The antibody Fv covered a surface of strands and loops on a T9SS type A sorting domain-containing protein from the Bacteroidota/Chlorobiota group. The heavy chain lay along one loop and the strand leaving it, while the light chain reached across the neighboring strands. All structures and binding effects here, however plausible, were computed rather than measured.

Target sequence: MHSPTSAKREAPWTAPEVAEVVVAPNPTNGKTIIRCTAVAVPEAVVDIVDLQGNIVATQRGVTTADKTLEVEFNASDVAAGTYHYRVSADRKQLATGSFTVIK

Starting Fv: VH: EVKLVESGGGLVQPGGSLTLSCATSGFTFKKYLIYWVRQTPEKRLEWVAYIARNGNETYYSDAVKGRFTISRDNAKNTLFLQMSRLKSEDTAVYYCARYQSGALAYWGQGTSVTVSS VL: DVVMTQTPLSLPVSLGDQASISCRSSQSLLDFFGINSLHWYLQKPGQSPKLLIYKVSNRASGVPDRFSGSGSGTDFTLKISRVEAEDLGVYFCSQILMPPYVTFGGGTKLEIK

Predicted complex (target, then binder):
Amino acid sequence: MHSPTSAKREAPWTAPEVAEVVVAPNPTNGKTIIRCTAVAVPEAVVDIVDLQGNIVATQRGVTTADKTLEVEFNASDVAAGTYHYRVSADRKQLATGSFTVIK
Amino acid sequence: EVKLVESGGGLVQPGGSLTLSCATSGFTFKKYLIYWVRQTPEKRLEWVAYIARNGNETYYSDAVKGRFTISRDNAKNTLFLQMSRLKSEDTAVYYCARYQSGALAYWGQGTSVTVSS
Amino acid sequence: DVVMTQTPLSLPVSLGDQASISCRSSQSLLDFFGINSLHWYLQKPGQSPKLLIYKVSNRASGVPDRFSGSGSGTDFTLKISRVEAEDLGVYFCSQILMPPYVTFGGGTKLEIK
Repeated sequence: MHSPTSAKREAPWTAPEVAEVVVAPNPTNGKTIIRCTAVAVPEAVVDIVDLQGNIVATQRGVTTADKTLEVEFNASDVAAGTYHYRVSADRKQLATGSFTVIK
Repeated sequence: EVKLVESGGGLVQPGGSLTLSCATSGFTFKKYLIYWVRQTPEKRLEWVAYIARNGNETYYSDAVKGRFTISRDNAKNTLFLQMSRLKSEDTAVYYCARYQSGALAYWGQGTSVTVSS
Repeated sequence: DVVMTQTPLSLPVSLGDQASISCRSSQSLLDFFGINSLHWYLQKPGQSPKLLIYKVSNRASGVPDRFSGSGSGTDFTLKISRVEAEDLGVYFCSQILMPPYVTFGGGTKLEIK
């Protein structure tokens, strides 16, 4: 006859693993940096995806002691247009967003 | 026309090694990430390995991690799978498959690997 | 791992029948962009798998319009409005919600009876 009273519990995995992502320069015609802050995982993968769903780049980043992760994307070899980034770790998507490539 | 052609399969004993190749043509190979996928004798499909388009990131299923190495030569439009310490569980038809628009859109004809005593 | 469960395992049909194949995933296949990462393949006897339908309902090039896909989240269906002899083989559903991770259903064999 045990009745746990702590039924109200938020799943920890639904909390943000990355609080903010900044892409700079955006727009870009060449190299750009994708910077993630408040990163709760030791490393993550950043995929760059075109509007058709093709992955045009994949970069692994290691989280620094200040909980920042950065990866570089070189847009020289892709067409102008809108691209998405997808940050993932441990089989989970942590963040997504968009940026613009110009020529 | 998009083509992927696997080769290098064969019969090997447990503990042996093989290298599979996937020759590609009809598309700009360096723009695409590619998988190796295998089909077991029971007809189950399983991903094996994945390589990013410039080769900078490689991934392996838990079943093959540490024993297989995926690589690509973008100048020769060719994908490779080096397999070592082969087990009977690795017996399968091995396919290379091009990732496109979220799916494995084009598959080769496959090359058969049999690992038995 | 995302588990993909197909039913039935075997689907005997007469030519001209409608056919329906179910695929259920252990978790939602809806990504952050609102796209369900669910795809269908047909493997005809003696051949490699070929993409039939991608992202639930988009027919691959050359696929006849008697093939249609539907569903969302965890429950998906492939329908064939009038089965022809060339449609026989094994159908697989598959997910690639989070590359590189791919899982496939166990397959459904469409056969004449």

Numbering ran sequentially along each chain, not by an antibody scheme. Each variant was built on, and compared with, the best design so far, called the template.

## Variant 1: CDR-H1 and CDR-H2

With heavy-chain leucine 33 to phenylalanine and tyrosine 59 to tryptophan, the binder was predicted to hold the target far less firmly. Leu33 had rested against target Ile55, and Tyr59 had only grazed target Val45, Thr58 and Arg60. Both replacements added bulk, so crowding was plausible, but no reliable pose emerged to show it.

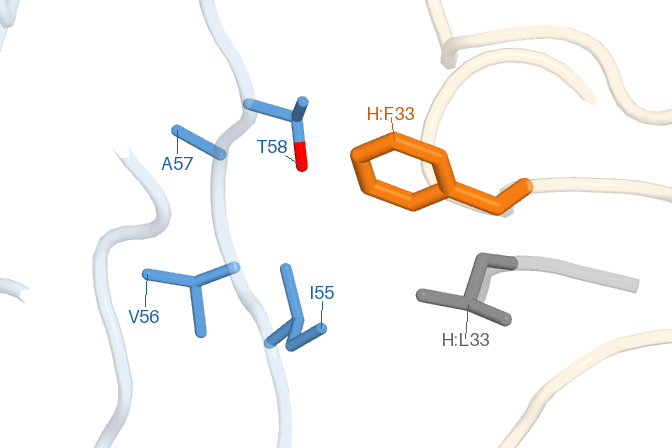
Heavy-chain leucine 33 to phenylalanine near target Ile55 to Thr58, with the old side chain gray, the new one orange and target residues blue. These views use one predicted model apiece and draw its polar contacts as dashes; a bond that most other predictions lack is treated as absent in the text.

## Variant 2: CDR-L1

Checked in silico, light-chain phenylalanine 32 to tyrosine looked like a downgrade. Phe32 had lain against target Gln93, Ala95 and Thr96, and tyrosine lost the Ala95 contact. Its added hydroxyl may have fitted poorly beside that small nonpolar residue.

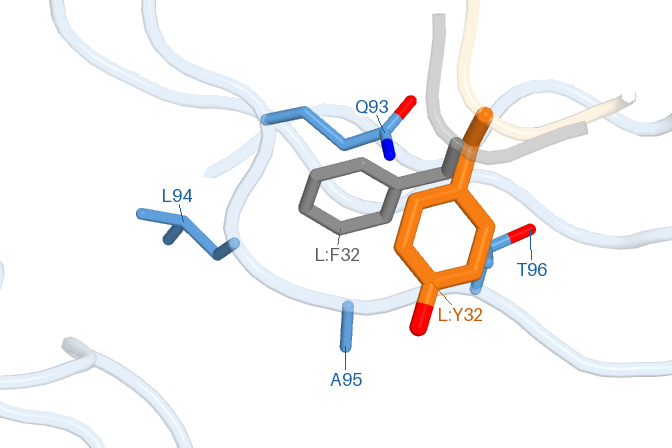
Light-chain phenylalanine 32 to tyrosine beside target Gln93 to Thr96.

## Variant 3: Four CDRs

The variant combining heavy-chain tyrosine 59 to lysine and serine 101 to histidine with light-chain lysine 55 to threonine and tyrosine 101 to glutamate was a far weaker predicted binder than the template. Heavy-chain Ser101 had hydrogen-bonded through its backbone to target Asn54. Light-chain Lys55 had bonded to the backbone of target Gln52, and light-chain Tyr101 had leaned on target Arg91. Without a dependable pose, the loss could not be traced to one mutation.

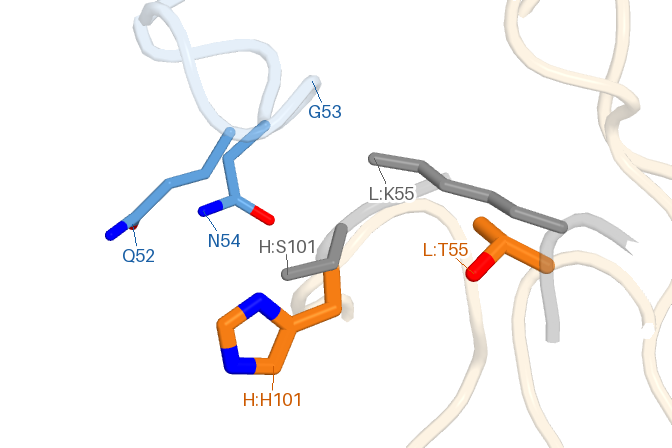
Heavy-chain serine 101 to histidine and light-chain lysine 55 to threonine near target Gln52, Gly53 and Asn54.

## Variant 4: CDR-H2 and CDR-L1

When heavy-chain asparagine 56 to aspartate and light-chain aspartate 31 to tryptophan were modeled, the complex was destabilized. Asn56 had hydrogen-bonded to the backbone of target Thr58, whereas aspartate, which lacks the amide donor, only brushed target Gln59. Trp31 reached target Gly53, Ile55 and Arg86, where Asp31 had just skimmed Gln93. Nearby heavy-chain contacts also rearranged, and the added contacts evidently did not compensate.

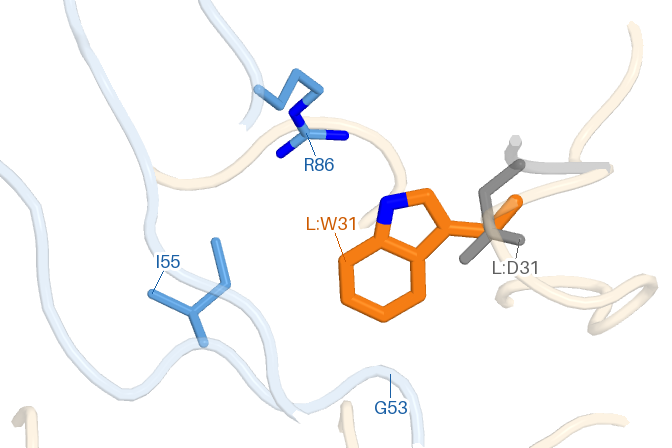
Light-chain aspartate 31 to tryptophan near target Gly53, Ile55 and Arg86, with the old binder laid onto the new pose.

## Variant 5: CDR-H2

Heavy-chain asparagine 56 to tyrosine, on its own, was predicted to bind the target less readily. The hydrogen bond to the target Thr58 backbone disappeared, and the ring found no lasting contact. Together with the aspartate variant, this suggested that the position needed a short amide able to reach the strand.

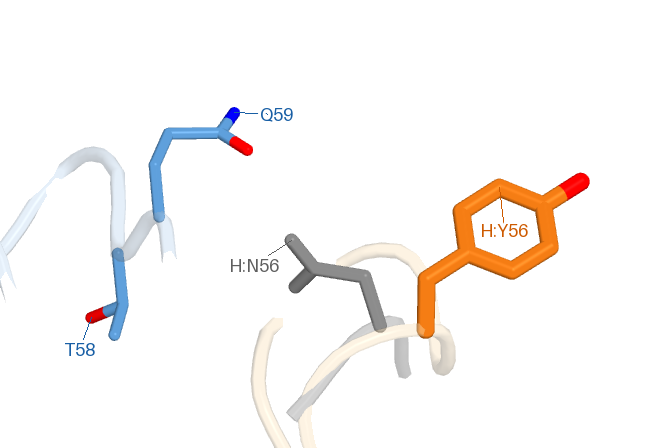
Heavy-chain asparagine 56 to tyrosine beside target Thr58 and Gln59.

## Variant 6: CDR-H1, CDR-H2 and CDR-L1

Heavy-chain leucine 33 to valine and asparagine 56 to tyrosine, with light-chain phenylalanine 32 to leucine and phenylalanine 33 to proline, looked like a downgrade in silico. Heavy-chain Val33 still met target Ile55, but Tyr56 again had no steady partner. Light-chain Leu32 gave up phenylalanine's contacts and merely grazed target His84, while Pro33 lost its hold on that histidine. Tyr56 had already been unfavorable alone, so the other mutations' share was unclear.

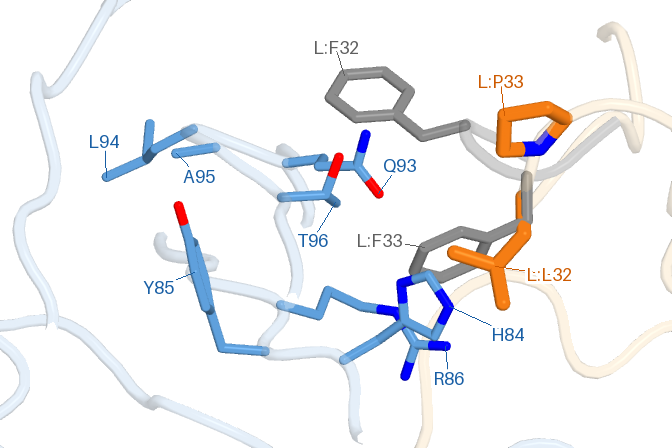
Light-chain phenylalanine 32 to leucine and phenylalanine 33 to proline near target His84 to Arg86 and Gln93 to Thr96.

## Variant 7: CDR-L3

The light-chain leucine 97 to phenylalanine variant was a far weaker predicted binder than the template. Leu97 had scarcely touched target Gln93, so its contacts did not explain the result, and the variant gave no trustworthy pose. The ring may have disturbed the loop carrying light-chain Met98 and Pro99, both of which contacted the target.

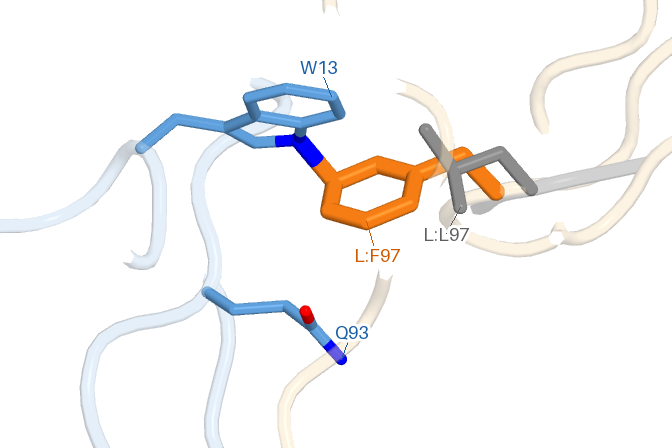
Light-chain leucine 97 to phenylalanine with target Trp13 and Gln93.

## Variant 8: CDR-H2 and CDR-L2

When heavy-chain alanine 52 to asparagine and light-chain lysine 55 to arginine were modeled, the complex became less stable. Asn52, like alanine, only brushed target Thr58, and Arg55 kept the bond to the target Gln52 backbone. However, heavy-chain Asn56 lost its hydrogen bond to the Thr58 backbone, a plausible cause, though neither mutation was tried alone.

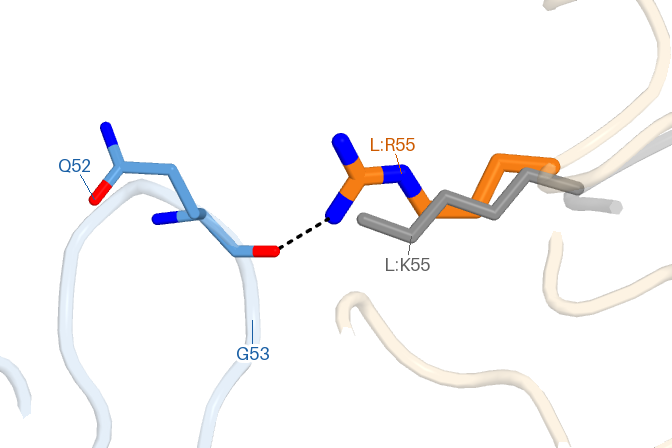
Light-chain lysine 55 to arginine beside target Gln52 and Gly53.

## Variant 9: CDR-L1

With light-chain phenylalanine 33 to leucine, the binder was predicted to hold the target more firmly. Leucine kept the contact with target His84. Elsewhere, light-chain Phe32 reached target Val49, light-chain Met98 met target Arg86, and heavy-chain Asp62 formed a salt bridge with target Arg91. The smaller hydrophobic side chain probably let the Fv settle more closely. This variant became the template.

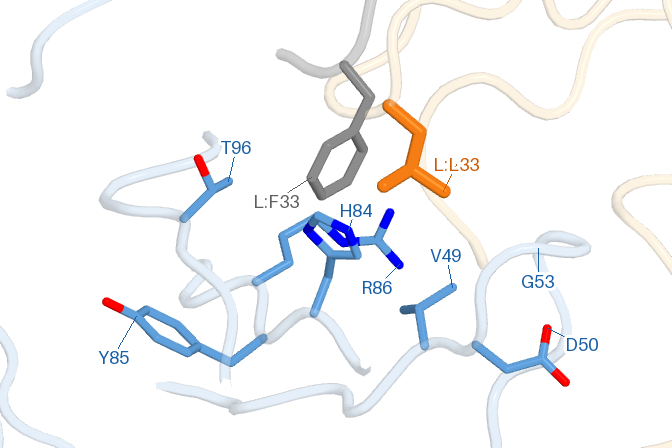
Light-chain phenylalanine 33 to leucine among target Val49, Asp50, Gly53, His84 to Arg86 and Thr96.

## Variant 10: CDR-H3 and CDR-L1

Heavy-chain glycine 102 to glutamine with light-chain leucine 30 to valine was predicted to bind the target more readily. Gly102 had only skimmed target Gln52 and Gly53, whereas glutamine supplied a side chain that lay against Gly53. Light-chain position 30 made no steady contact either way. Glutamine was therefore the likelier contributor, though it was not isolated, and both mutations were carried forward.

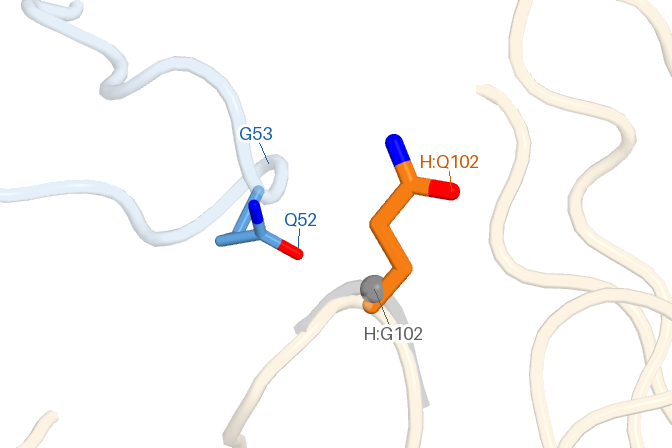
Heavy-chain glycine 102 to glutamine beside target Gln52 and Gly53.

## Variant 11: CDR-H2, CDR-H3 and CDR-L1

Checked in silico, heavy-chain glutamate 57 to serine and glutamine 100 to leucine, with light-chain leucine 33 to valine and isoleucine 35 to valine, looked like a large downgrade. Glu57 had rested on target Thr58 and Arg60 and formed a salt bridge with the arginine. Short, uncharged serine hardly reached either, and heavy-chain Asn56 lost its backbone bond too. These losses seemed the likeliest cause, since light-chain Val33 still met target His84 and the other two positions had been marginal.

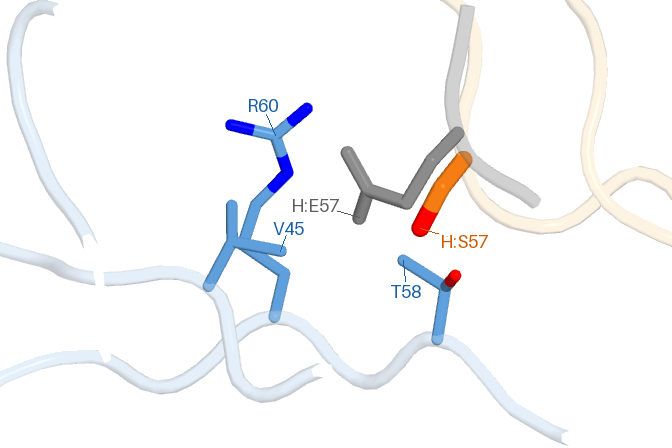
Heavy-chain glutamate 57 to serine near target Val45, Thr58 and Arg60.

## Variant 12: CDR-L3

The light-chain proline 99 to alanine variant was about the same as the template in predicted binding. Proline had sat against target Ile55, while alanine only grazed Ile55 and Arg86. That contact apparently contributed little, and the template kept its proline.

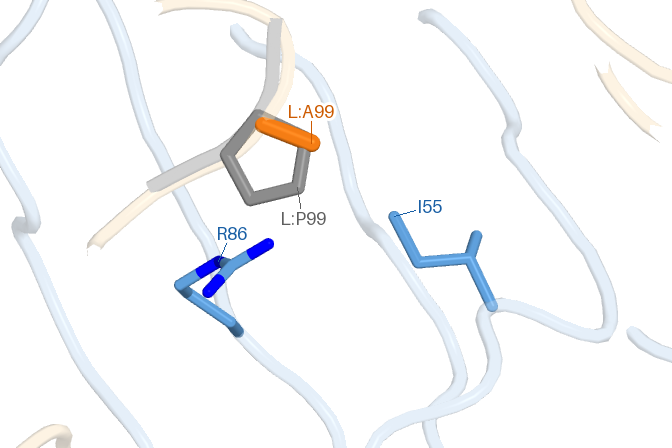
Light-chain proline 99 to alanine near target Ile55 and Arg86.

## Variant 13: CDR-H2

When heavy-chain alanine 52 to threonine was modeled, the complex was stabilized. Alanine had barely reached target Thr58, but threonine packed against it. Its compact, branched side chain seemed to fill a gap that neither alanine nor the earlier asparagine had filled. Thr52 joined the template.

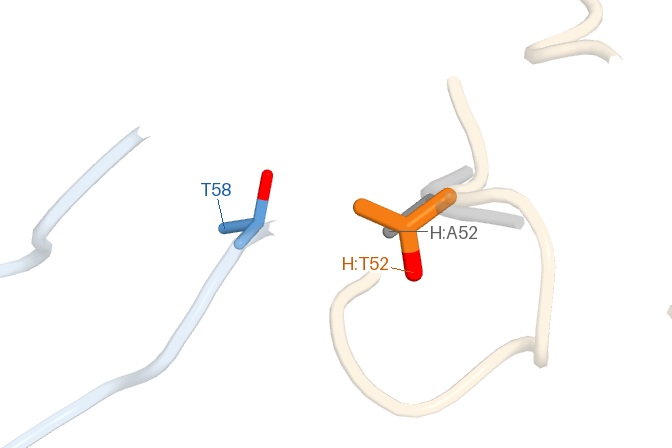
Heavy-chain alanine 52 to threonine beside target Thr58.

## Variant 14: CDR-H1, CDR-H3 and CDR-L1

With heavy-chain tyrosine 32 to phenylalanine, leucine 33 to valine and glutamine 102 to asparagine, plus light-chain valine 30 back to leucine, the binder was predicted to hold the target more firmly. Heavy-chain Val33 and Asn102 touched target Ile55 and Gly53, respectively, more lightly than their predecessors, and the other two positions made no steady contact. Meanwhile, heavy-chain Tyr99 packed against Ile55 and light-chain Leu33 reached target Val49. The gain may have been indirect, and no single mutation could be credited. All four were carried forward.

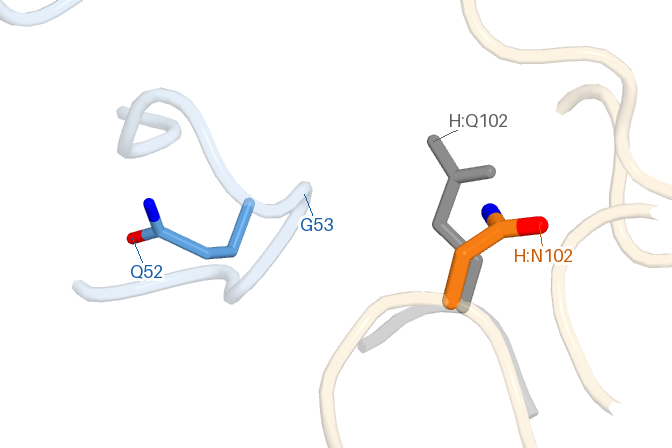
Heavy-chain glutamine 102 to asparagine beside target Gln52 and Gly53.

## Variant 15: CDR-H2

Heavy-chain tyrosine 50 to tryptophan was predicted to bind the target less readily. Tyrosine had brushed target Ile55, whereas tryptophan pressed on target Thr58. Heavy-chain Arg53 switched its backbone partner from target Val56 to Ile55, and heavy-chain Tyr59 gained a hydrogen bond to target Arg60. The larger ring may have shifted CDR-H2 unfavorably, though the contacts did not clearly explain the loss.

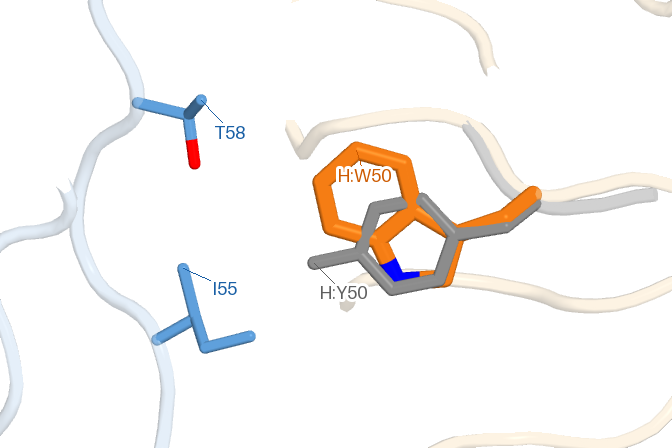
Heavy-chain tyrosine 50 to tryptophan near target Ile55 and Thr58.

## The best design and what the target favored

Variant 14 was the best overall, with a confidently modeled interface and far better predicted binding than the start. It differed by heavy-chain Phe32, Val33, Thr52 and Asn102 and light-chain Leu33.

Final Fv: VH: EVKLVESGGGLVQPGGSLTLSCATSGFTFKKFVIYWVRQTPEKRLEWVAYITRNGNETYYSDAVKGRFTISRDNAKNTLFLQMSRLKSEDTAVYYCARYQSNALAYWGQGTSVTVSS VL: DVVMTQTPLSLPVSLGDQASISCRSSQSLLDFLGINSLHWYLQKPGQSPKLLIYKVSNRASGVPDRFSGSGSGTDFTLKISRVEAEDLGVYFCSQILMPPYVTFGGGTKLEIK

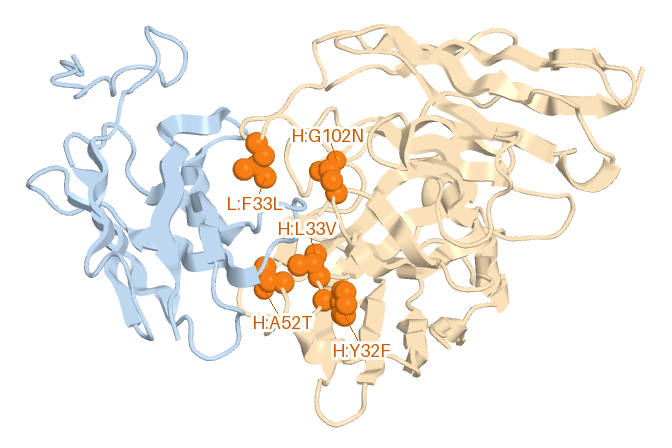
The whole final complex, with the target pale blue, the binder pale orange and side chains that differ from the start as orange spheres.

Along the target strand from Val56 to Arg60, the predictions favored a precise heavy-chain fit: compact threonine at 52, arginine at 53 and asparagine at 56 for backbone hydrogen bonds, and an acid at 57 facing target Arg60. The preceding target loop was held by heavy-chain Tyr99 on Ile55 and by hydrogen bonds from heavy-chain Ser101 and light-chain Lys55.

Around target Val49, His84, Arg86 and Thr96, the predictions favored hydrophobic light-chain residues, with phenylalanine at 32 and leucine at 33, supported by Met98. Target Arg91 was met by two acids, heavy-chain Asp62 and light-chain Asp1, and by the ring of light-chain Tyr101, although heavy-chain Lys65 left a like charge nearby.

The predictions argued against losing the heavy-chain Asn56 hydrogen bond, adding a hydroxyl to light-chain Phe32, or enlarging marginal contacts such as heavy-chain Tyr50 and light-chain Leu97 with bulky rings.